Student: Which surface of the target, a Paramecium acylphosphatase, does this antibody Fv cover?

Tutor: Two helices, a loop and a neighbouring strand. The structures and binding effects here all come from computation, with nothing measured.

Student: The target is: MIKKYFSFDFQVIGKVQGVFFRKFTKEQGTNLGLVGWVENQKDGSVKGVAQGDQKKCEEMIHWLSNVGSPKSKIEKMIKTNEREIDKLQYKDFSVRDDKKQK

The starting design, numbered sequentially along each chain, is: VH: QVQLQQSGPELVRPGVSVKISCKGSGHDSDFYFSHWVRQSHVKSLEWIGVIALNLGNTNYNQRFKGKATMTVDKSSSTAYLELARLTSEDSAIYYCSRLEFYSFSQKVYWGQGTTLTVSS VL: DIMLTQSPLSLPVSLGDQASISCRSSQGFDDGTVVNYYEWYLQKPGQSPKLLIYKVSNRASGVPDRFSGSGSGTDFILKISRVEAEDLGVYYCFQSRSQRPTFGGGTKLEIK

Backbone model:
């Protein structure tokens, strides 16, 4: 039996920077047993990748769409590159620092 | 068989607070999202907010900020909605609902509703 | 901020009729990359709402195949191919894509 995982990319638009959004995303992703990463974008959005069990990915999608961090205000959640994968491509769920400036 | 049991009806005076409970049973200890919705004759169904049971963090409809406070007790699988500074405009049926995800579907469970009457 | 306008507000039918209920959204949902949580609920008298359709067109578990959902852009439709007595009640559309969830005002399906 070959175990299948799911992978999706996300971009969250709204009041999502300066509100601990990345910290809570890492905590939620880790608690769901997902791997991937989350990063602030220059345009004010937050982007990332989540991979793992399909049920847990759906729970993560709901969290990213409707819950977020306590002070966040989510305007739009964009889901792309959704696919089945045979192997997880990350070892944990990590926060990436803002390195787009300089 | 997930079942959501809400606390009984409330008849209260304006200005007081009330706390409504929603106890879940028949589910796994998986992560849940608990939503609160109210229904009145004037506004029909209004979404109040959502609380994530695993982290306790919340997202409120701005119209209910300061009015509603959502909390959870994980040990009893009970979600709470506290409503403050009640007025007759808060008279409604208050529902809790929970989302459960499966590989090929999702399920939404609803409590039976709690009728709140704020009489002047 | 997304308003859902349902029509008609009341839909009288005879048993066996086809019924069609419309829901118009103030903002479009046609971006295939945007998460789309568009649903239909039925509420019978004295009961809590029950999910009929999720993600625009998927029937929830236990929902008969005479119910179908469709739509794109701002326009969404619930169809009942042959109304039965158990289908009577108030139908609500609902959206929860990446914005505050909102419900339509309801459509009462009732006997002529």
């Amino acid at each position: 039996m070959i175990k299948k995982y799911f992978s999706f990319d996300f971009q969250v638009i709204g009041k999502v920077q300066g509100v601990f959004f990345r910290k809570f995303t890492k905590e939620q992703g880790t608690n769901l047993g997902l791997v991937g990463w989350v990063e602030n974008q220059k345009d004010g959005s937050v982007k990332g990748v989540a991979q793992g069990d399909q049920k847990k990915c759906e729970e993560m999608i709901h969290w990213l769409s409707n819950v977020g961090s306590p002070k966040s205000k989510i305007e739009k959640m964009i889901k792309t590159n959704e696919r089945e994968i045979d192997k997880l491509q990350y070892k944990d769920f990590s926060v990436r620092d803002d390195k787009k400036q300089k | 068989q997930v079942q959501l049991q809400q606390s009984g009806p409330e008849l209260v005076r304006p200005g007081v607070s009330v706390k409504i409970s929603c106890k879940g049973s028949g589910h796994d200890s998986d992560f849940y999202f608990s939503h609160w919705v109210r229904q009145s004759h004037v506004k029909s169904l209004e979404w109040i907010g959502v609380i994530a049971l695993n982290l306790g963090n919340t997202n409120y409809n701005q119209r209910f900020k300061g009015k509603a406070t959502m909390t959870v007790d994980k040990s009893s699988s009970t979600a709470y909605l506290e409503l403050a500074r009640l007025t007759s405009e808060d008279s409604a049926i208050y529902y809790c609902s929970r989302l459960e995800f499966y590989s090929f579907s999702q399920k939404v469970y609803w409590g039976q509703g709690t009728t709140l009457t704020v009489s002047s | 901020d997304i308003m859902l306008t349902q029509s008609p507000l009341s839909l009288p039918v005879s048993l066996g009729d086809q019924a069609s209920i419309s829901c118009r959204s103030s903002q479009g949902f046609d971006d295939g990359t945007v998460v789309n949580y568009y649903e239909w609920y039925l509420q019978k008298p004295g009961q809590s709402p029950k999910l009929l359709i999720y993600k625009v067109s998927n029937r929830a578990s236990g929902v008969p195949d005479r119910f179908s959902g469709s739509g794109s852009g701002t326009d969404f439709i619930l169809k009942i191919s042959r109304v039965e007595a158990e289908d009577l009640g108030v139908y609500y559309c609902f959206q929860s894509r990446s914005q505050r969830p909102t419900f339509g005002g309801g459509t009462k399906l009732e006997i002529k």

What does VH p.Phe101Arg do, in CDR-H3?

Tutor: The modelled interaction gets much weaker than with the template, our best design so far. Phe101 lies against the target's Glu58, Glu59 and His62. Arginine might seem suited to glutamates, but it yields no reliable pose, suggesting that nonpolar contact matters more here.

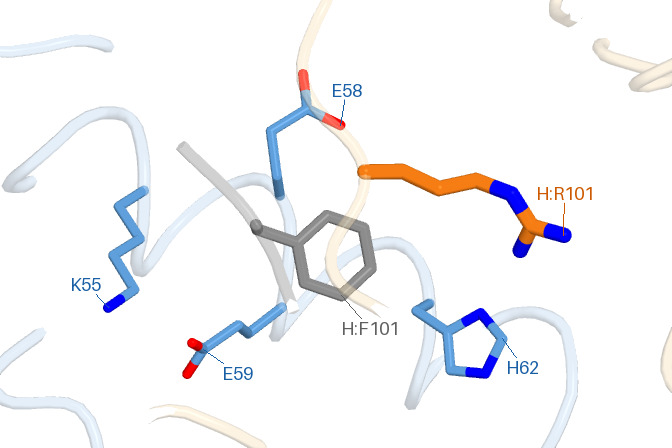
VH p.Phe101Arg overlaid on the template's pose near target Glu58, Glu59 and His62, with the old side chain gray, the new orange and target residues blue. The close-ups each come from a single predicted structure, whose polar contacts are dashed; the text counts only contacts that most of the models share.

Student: And VL p.Thr33Gly/p.Val34Gly, in CDR-L1?

Tutor: Predicted binding weakens sharply, and the pose becomes uncertain. Thr33 makes a backbone hydrogen bond with target Lys79 and touches Thr80, while Val34 rests on Lys76. Glycines remove side-chain packing and may loosen the loop, though their individual effects can't be separated.

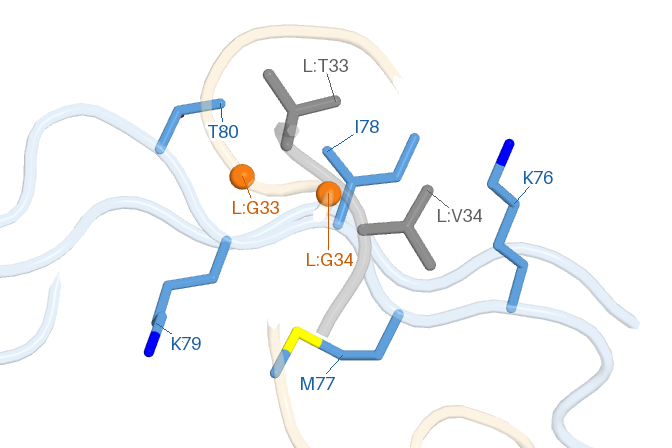
VL p.Thr33Gly/p.Val34Gly beside target Lys76, Lys79 and Thr80.

Student: What about VH p.Val50Phe, in CDR-H2?

Tutor: The modelled interaction is far weaker. Val50 meets target Val67, and with phenylalanine no dependable complex emerges. The ring probably needs more room than this spot offers.

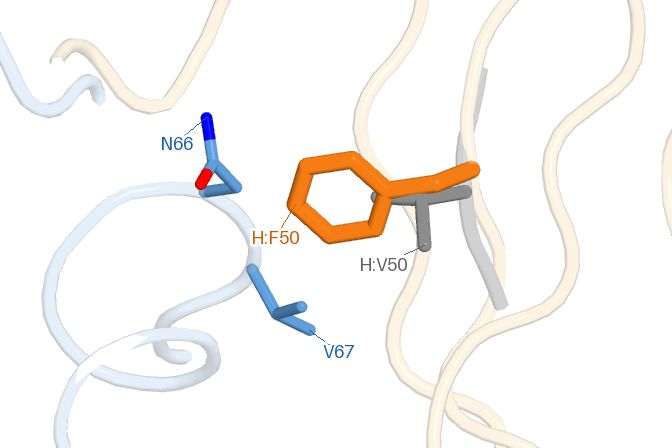
VH p.Val50Phe overlaid on the template's pose near target Asn66 and Val67.

Student: How does VH p.Phe31Lys/p.Asn57Trp fare?

Tutor: It greatly weakens the modelled interaction, leaving the placement unclear. Phe31, in CDR-H1, covers target Asn31 and Leu32. Asn57, in CDR-H2, hydrogen-bonds to the target's Gly68 backbone and touches Pro70. Either the added charge or the added bulk could be responsible.

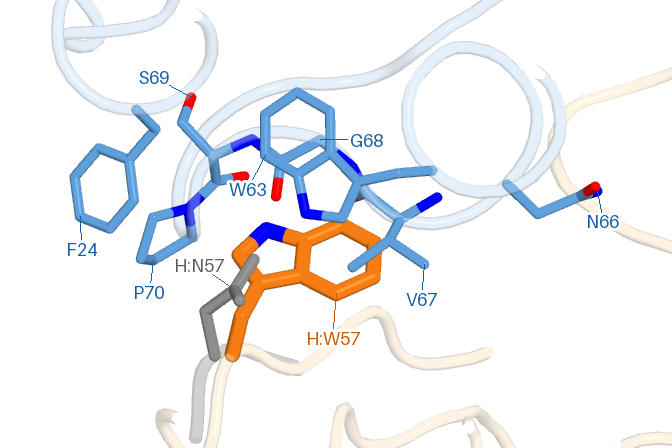
VH p.Asn57Trp overlaid on the template's pose near target Gly68 and Pro70.

Student: What happens with VH p.Phe101Leu and VL p.Ser98Leu together?

Tutor: Computed binding gets much weaker, with no trustworthy pose. Besides replacing the ring at VH 101, this removes a CDR-L3 hydroxyl: Ser98 hydrogen-bonds to the target's Met77 backbone and touches Lys76. This step alone can't assign the loss to either mutation.

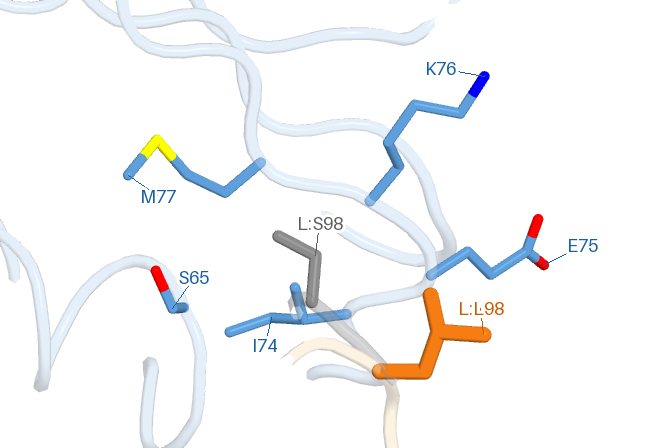
VL p.Ser98Leu beside target Lys76 and Met77.

Student: And VH p.Asn57Ala alone?

Tutor: The modelled interaction weakens greatly and the pose is unresolved. Alanine can't make the side-chain hydrogen bond to target Gly68 and offers Pro70 less surface, so the asparagine's amide probably helps seat this loop.

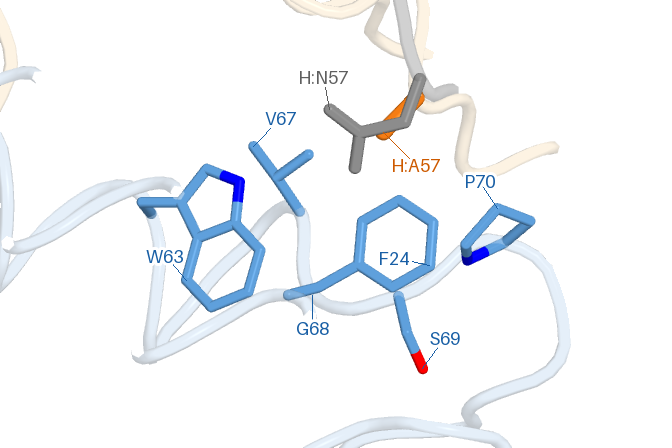
VH p.Asn57Ala overlaid on the template's pose near target Gly68 and Pro70.

Student: What does VH p.Phe101Asn give?

Tutor: A far weaker modelled interaction, without a convincing complex. A small polar amide seems a poor substitute for hydrophobic packing against target His62 and the aliphatic stems of Glu58 and Glu59.

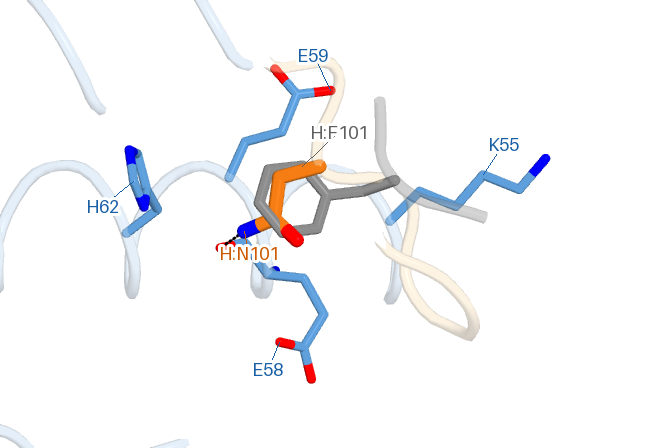
VH p.Phe101Asn beside target Glu58, Glu59 and His62.

Student: How about VL p.Tyr37Asp, in CDR-L1?

Tutor: Predicted binding becomes much weaker, and no pose is credible. Tyr37 only grazes target Ile61, Ser65 and Asn66, which hardly explains such a loss. Perhaps the ring supports the antibody's loops, or a partly buried charge is costly.

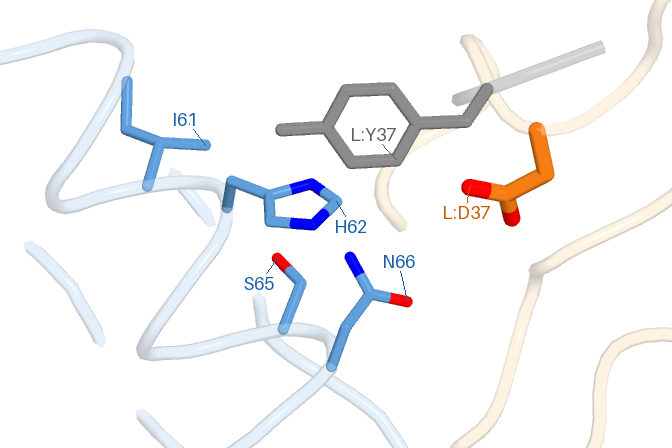
VL p.Tyr37Asp beside target Ile61, Ser65 and Asn66.

Student: And VH p.Ser103Thr, in CDR-H3?

Tutor: The modelled interaction gets stronger, and this becomes the template. Ser103 hydrogen-bonds through its backbone to target Gln54, whereas threonine only brushes that residue, so the contacts don't explain the gain. The branched side chain may steady the loop.

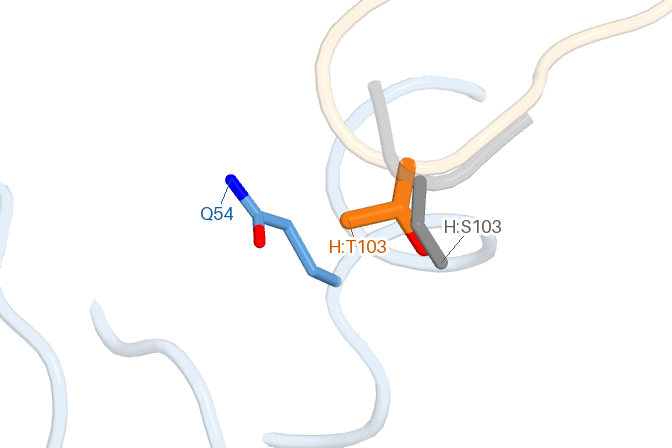
VH p.Ser103Thr beside target Gln54.

Student: What about VH p.Leu55Met/p.Asn57Asp, both in CDR-H2?

Tutor: The modelled interaction is much weaker, with the pose in doubt. In this template Leu55 leans on target Glu27 and Gln28, while Asn57 touches Phe24 and bonds to the Gly68 backbone. Aspartate loses the amide's hydrogen-bond donor, but the more flexible methionine may also contribute.

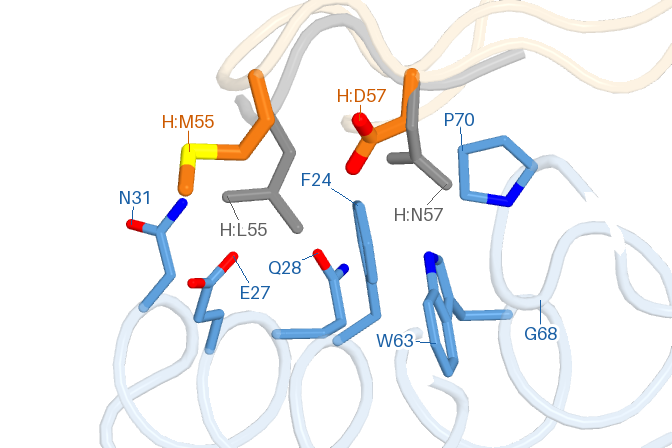
VH p.Leu55Met/p.Asn57Asp overlaid on the template's pose near target Phe24, Glu27, Gln28 and Gly68.

Student: What does VH p.Phe33His do, in CDR-H1?

Tutor: It makes computed binding far weaker and the placement unreliable. Phe33 nestles among target Glu59, His62, Trp63 and Val67. That largely hydrophobic patch probably suits a smaller, polar ring poorly.

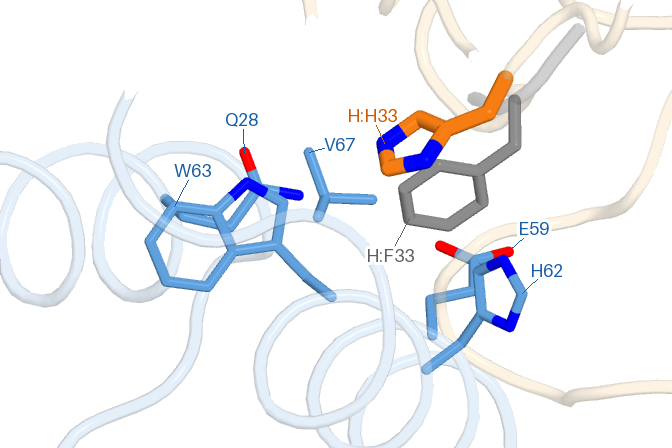
VH p.Phe33His overlaid on the template's pose near target Glu59, His62, Trp63 and Val67.

Student: And VL p.Phe29Asp/p.Thr33Asn, in CDR-L1?

Tutor: The modelled interaction strengthens, and both mutations join the template. Phe29 has no lasting target contact, while Asp29 forms a salt bridge with Lys76. Asn33 keeps the backbone bond to target Lys79 and the contact with Thr80, and VL Ser98 now touches Glu75. The charge pairing is a plausible contributor, but neither mutation is tested alone.

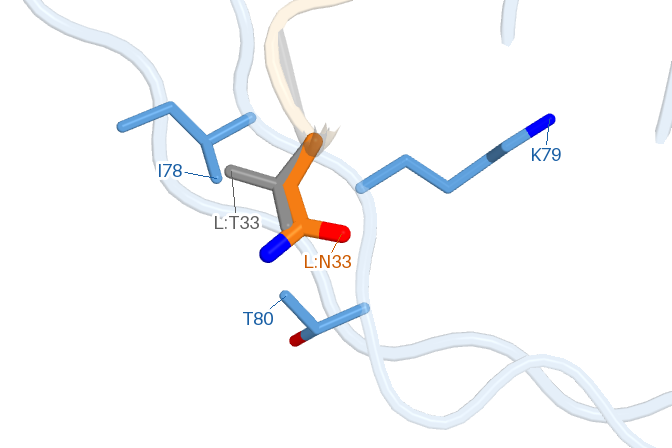
VL p.Thr33Asn beside target Lys79 and Thr80.

Student: How does VH p.Phe101Thr with VL p.Val34Ile fare?

Tutor: Predicted binding is much weaker, with no settled pose. Threonine offers less nonpolar surface to target Glu58, Glu59 and His62, while isoleucine adds bulk where Val34 meets Lys76. Either could matter.

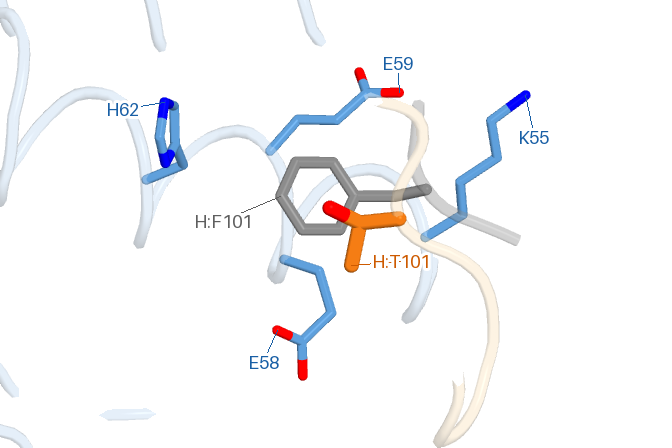
VH p.Phe101Thr overlaid on the template's pose near target Glu58, Glu59 and His62.

Student: What about VH p.Phe31Val?

Tutor: The modelled interaction is essentially unchanged, so the template stays. Phe31 here touches target Gln28 and Leu32; valine touches Leu32 and Glu59, and VH His35 loses its hydrogen bond to His62. A smaller hydrophobe seems adequate in this background.

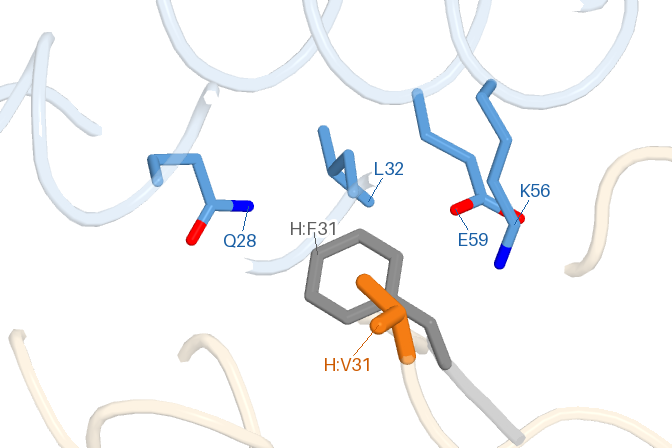
VH p.Phe31Val beside target Gln28, Leu32 and Glu59.

Student: And VH p.Phe101Leu by itself?

Tutor: The modelled interaction gets stronger, and leucine is carried forward. It keeps the packing on target Glu58, Glu59 and His62. VH Asn54 gains a hydrogen bond and packing with Asn31, and VH Tyr102 reaches Lys55, although VH His35 loses its bond to His62. Leucine may let the loops settle more closely. This casts suspicion on VL p.Ser98Leu in the earlier pair, though the template has changed since.

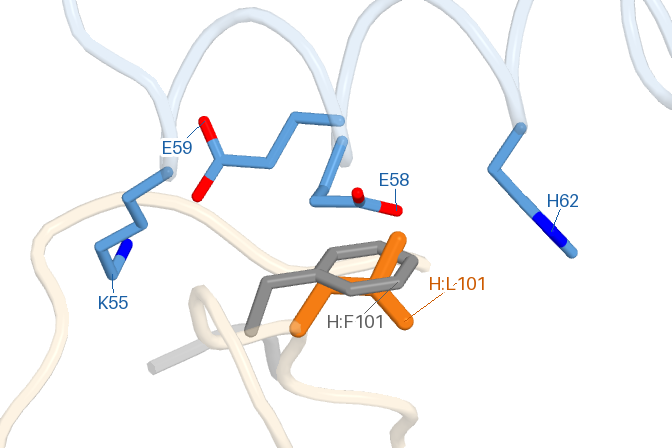
VH p.Phe101Leu beside target Lys55, Glu58, Glu59 and His62.

Student: What does VH p.Leu101Val do?

Tutor: It makes the modelled interaction far weaker. Valine retains target Glu58 but loses Glu59 and His62, apparently being too short. VH Phe31 leaves Leu32 and Glu59, and VH Asn54 loses its bond to Asn31. A new salt bridge from VH Asp30 to Lys55 and packing of VH Tyr32 on Leu32 don't compensate.

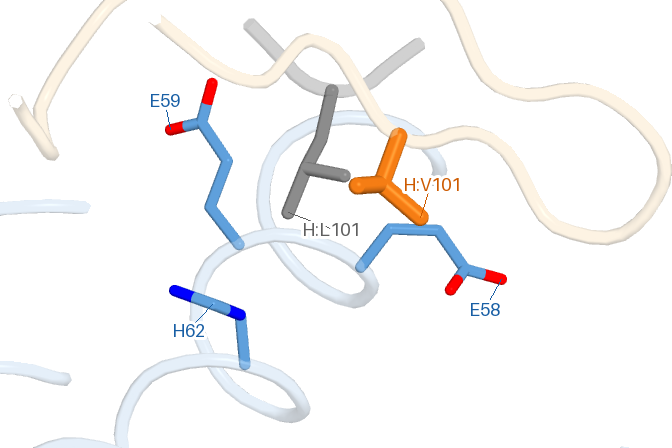
VH p.Leu101Val beside target Glu58, Glu59 and His62.

Student: And VH p.Phe31Val on this template?

Tutor: Here the modelled interaction gets much weaker. Valine touches target Leu32 and Glu59 just as phenylalanine does, but VH Asp30 loses its salt bridge to Lys56, while VL Gln99 gains contact with Asn66. These shifts only partly explain the drop. A mutation tolerated with Phe101 appears costly with Leu101.

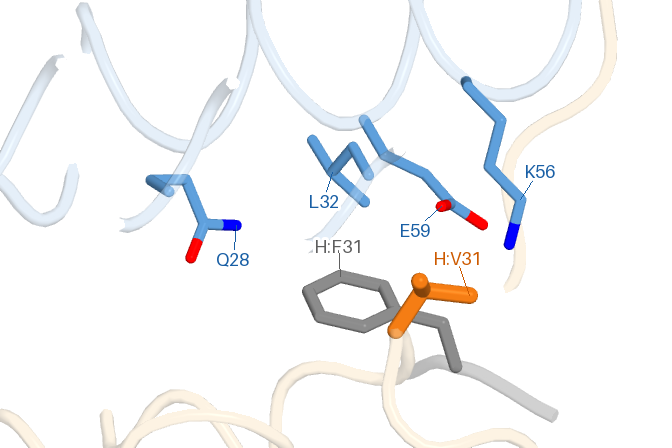
VH p.Phe31Val beside target Leu32, Lys56 and Glu59.

Student: Which design is best overall?

Tutor: The one with VH p.Phe101Leu/p.Ser103Thr and VL p.Phe29Asp/p.Thr33Asn. Its modelled interaction is far stronger than the starting design's, and its predicted interface is confident, although the VL Asp29 salt bridge is no longer among the contacts.

Its sequence is: VH: QVQLQQSGPELVRPGVSVKISCKGSGHDSDFYFSHWVRQSHVKSLEWIGVIALNLGNTNYNQRFKGKATMTVDKSSSTAYLELARLTSEDSAIYYCSRLELYTFSQKVYWGQGTTLTVSS VL: DIMLTQSPLSLPVSLGDQASISCRSSQGDDDGNVVNYYEWYLQKPGQSPKLLIYKVSNRASGVPDRFSGSGSGTDFILKISRVEAEDLGVYYCFQSRSQRPTFGGGTKLEIK

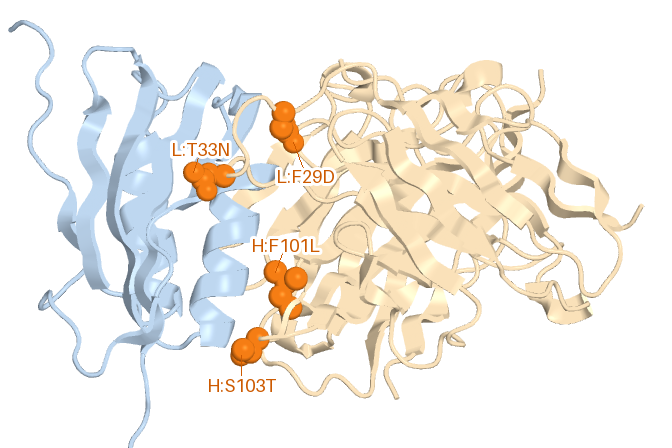
The final complex, with the target pale blue, the binder pale orange and side chains that differ from the start as orange spheres.

Student: So what does this target want from a binder?

Tutor: The predictions favor hydrophobic packing along the helix bearing Glu58, His62 and Val67: leucine at VH 101, phenylalanine at VH 33 and a compact valine at VH 50. Alongside Leu101, they favor phenylalanine at VH 31, against target Leu32.

Around that core, they favor threonine at VH 103, tyrosine at VL 37 and asparagine at VH 57, which in the final model touches target Phe24 and hydrogen-bonds to Trp63. CDR-L1 pairs with the target strand through the backbones of VL Asn33 and Val35, and does better with Asp29 and Asn33 introduced together. Salt bridges join VH Asp30 to target Lys56 and VL Lys55 to target Glu58.

They disfavor charged, polar or short side chains at VH 101, histidine at VH 33, a bulky ring at VH 50, alanine at VH 57, aspartate at VL 37 and paired glycines at VL 33 and 34.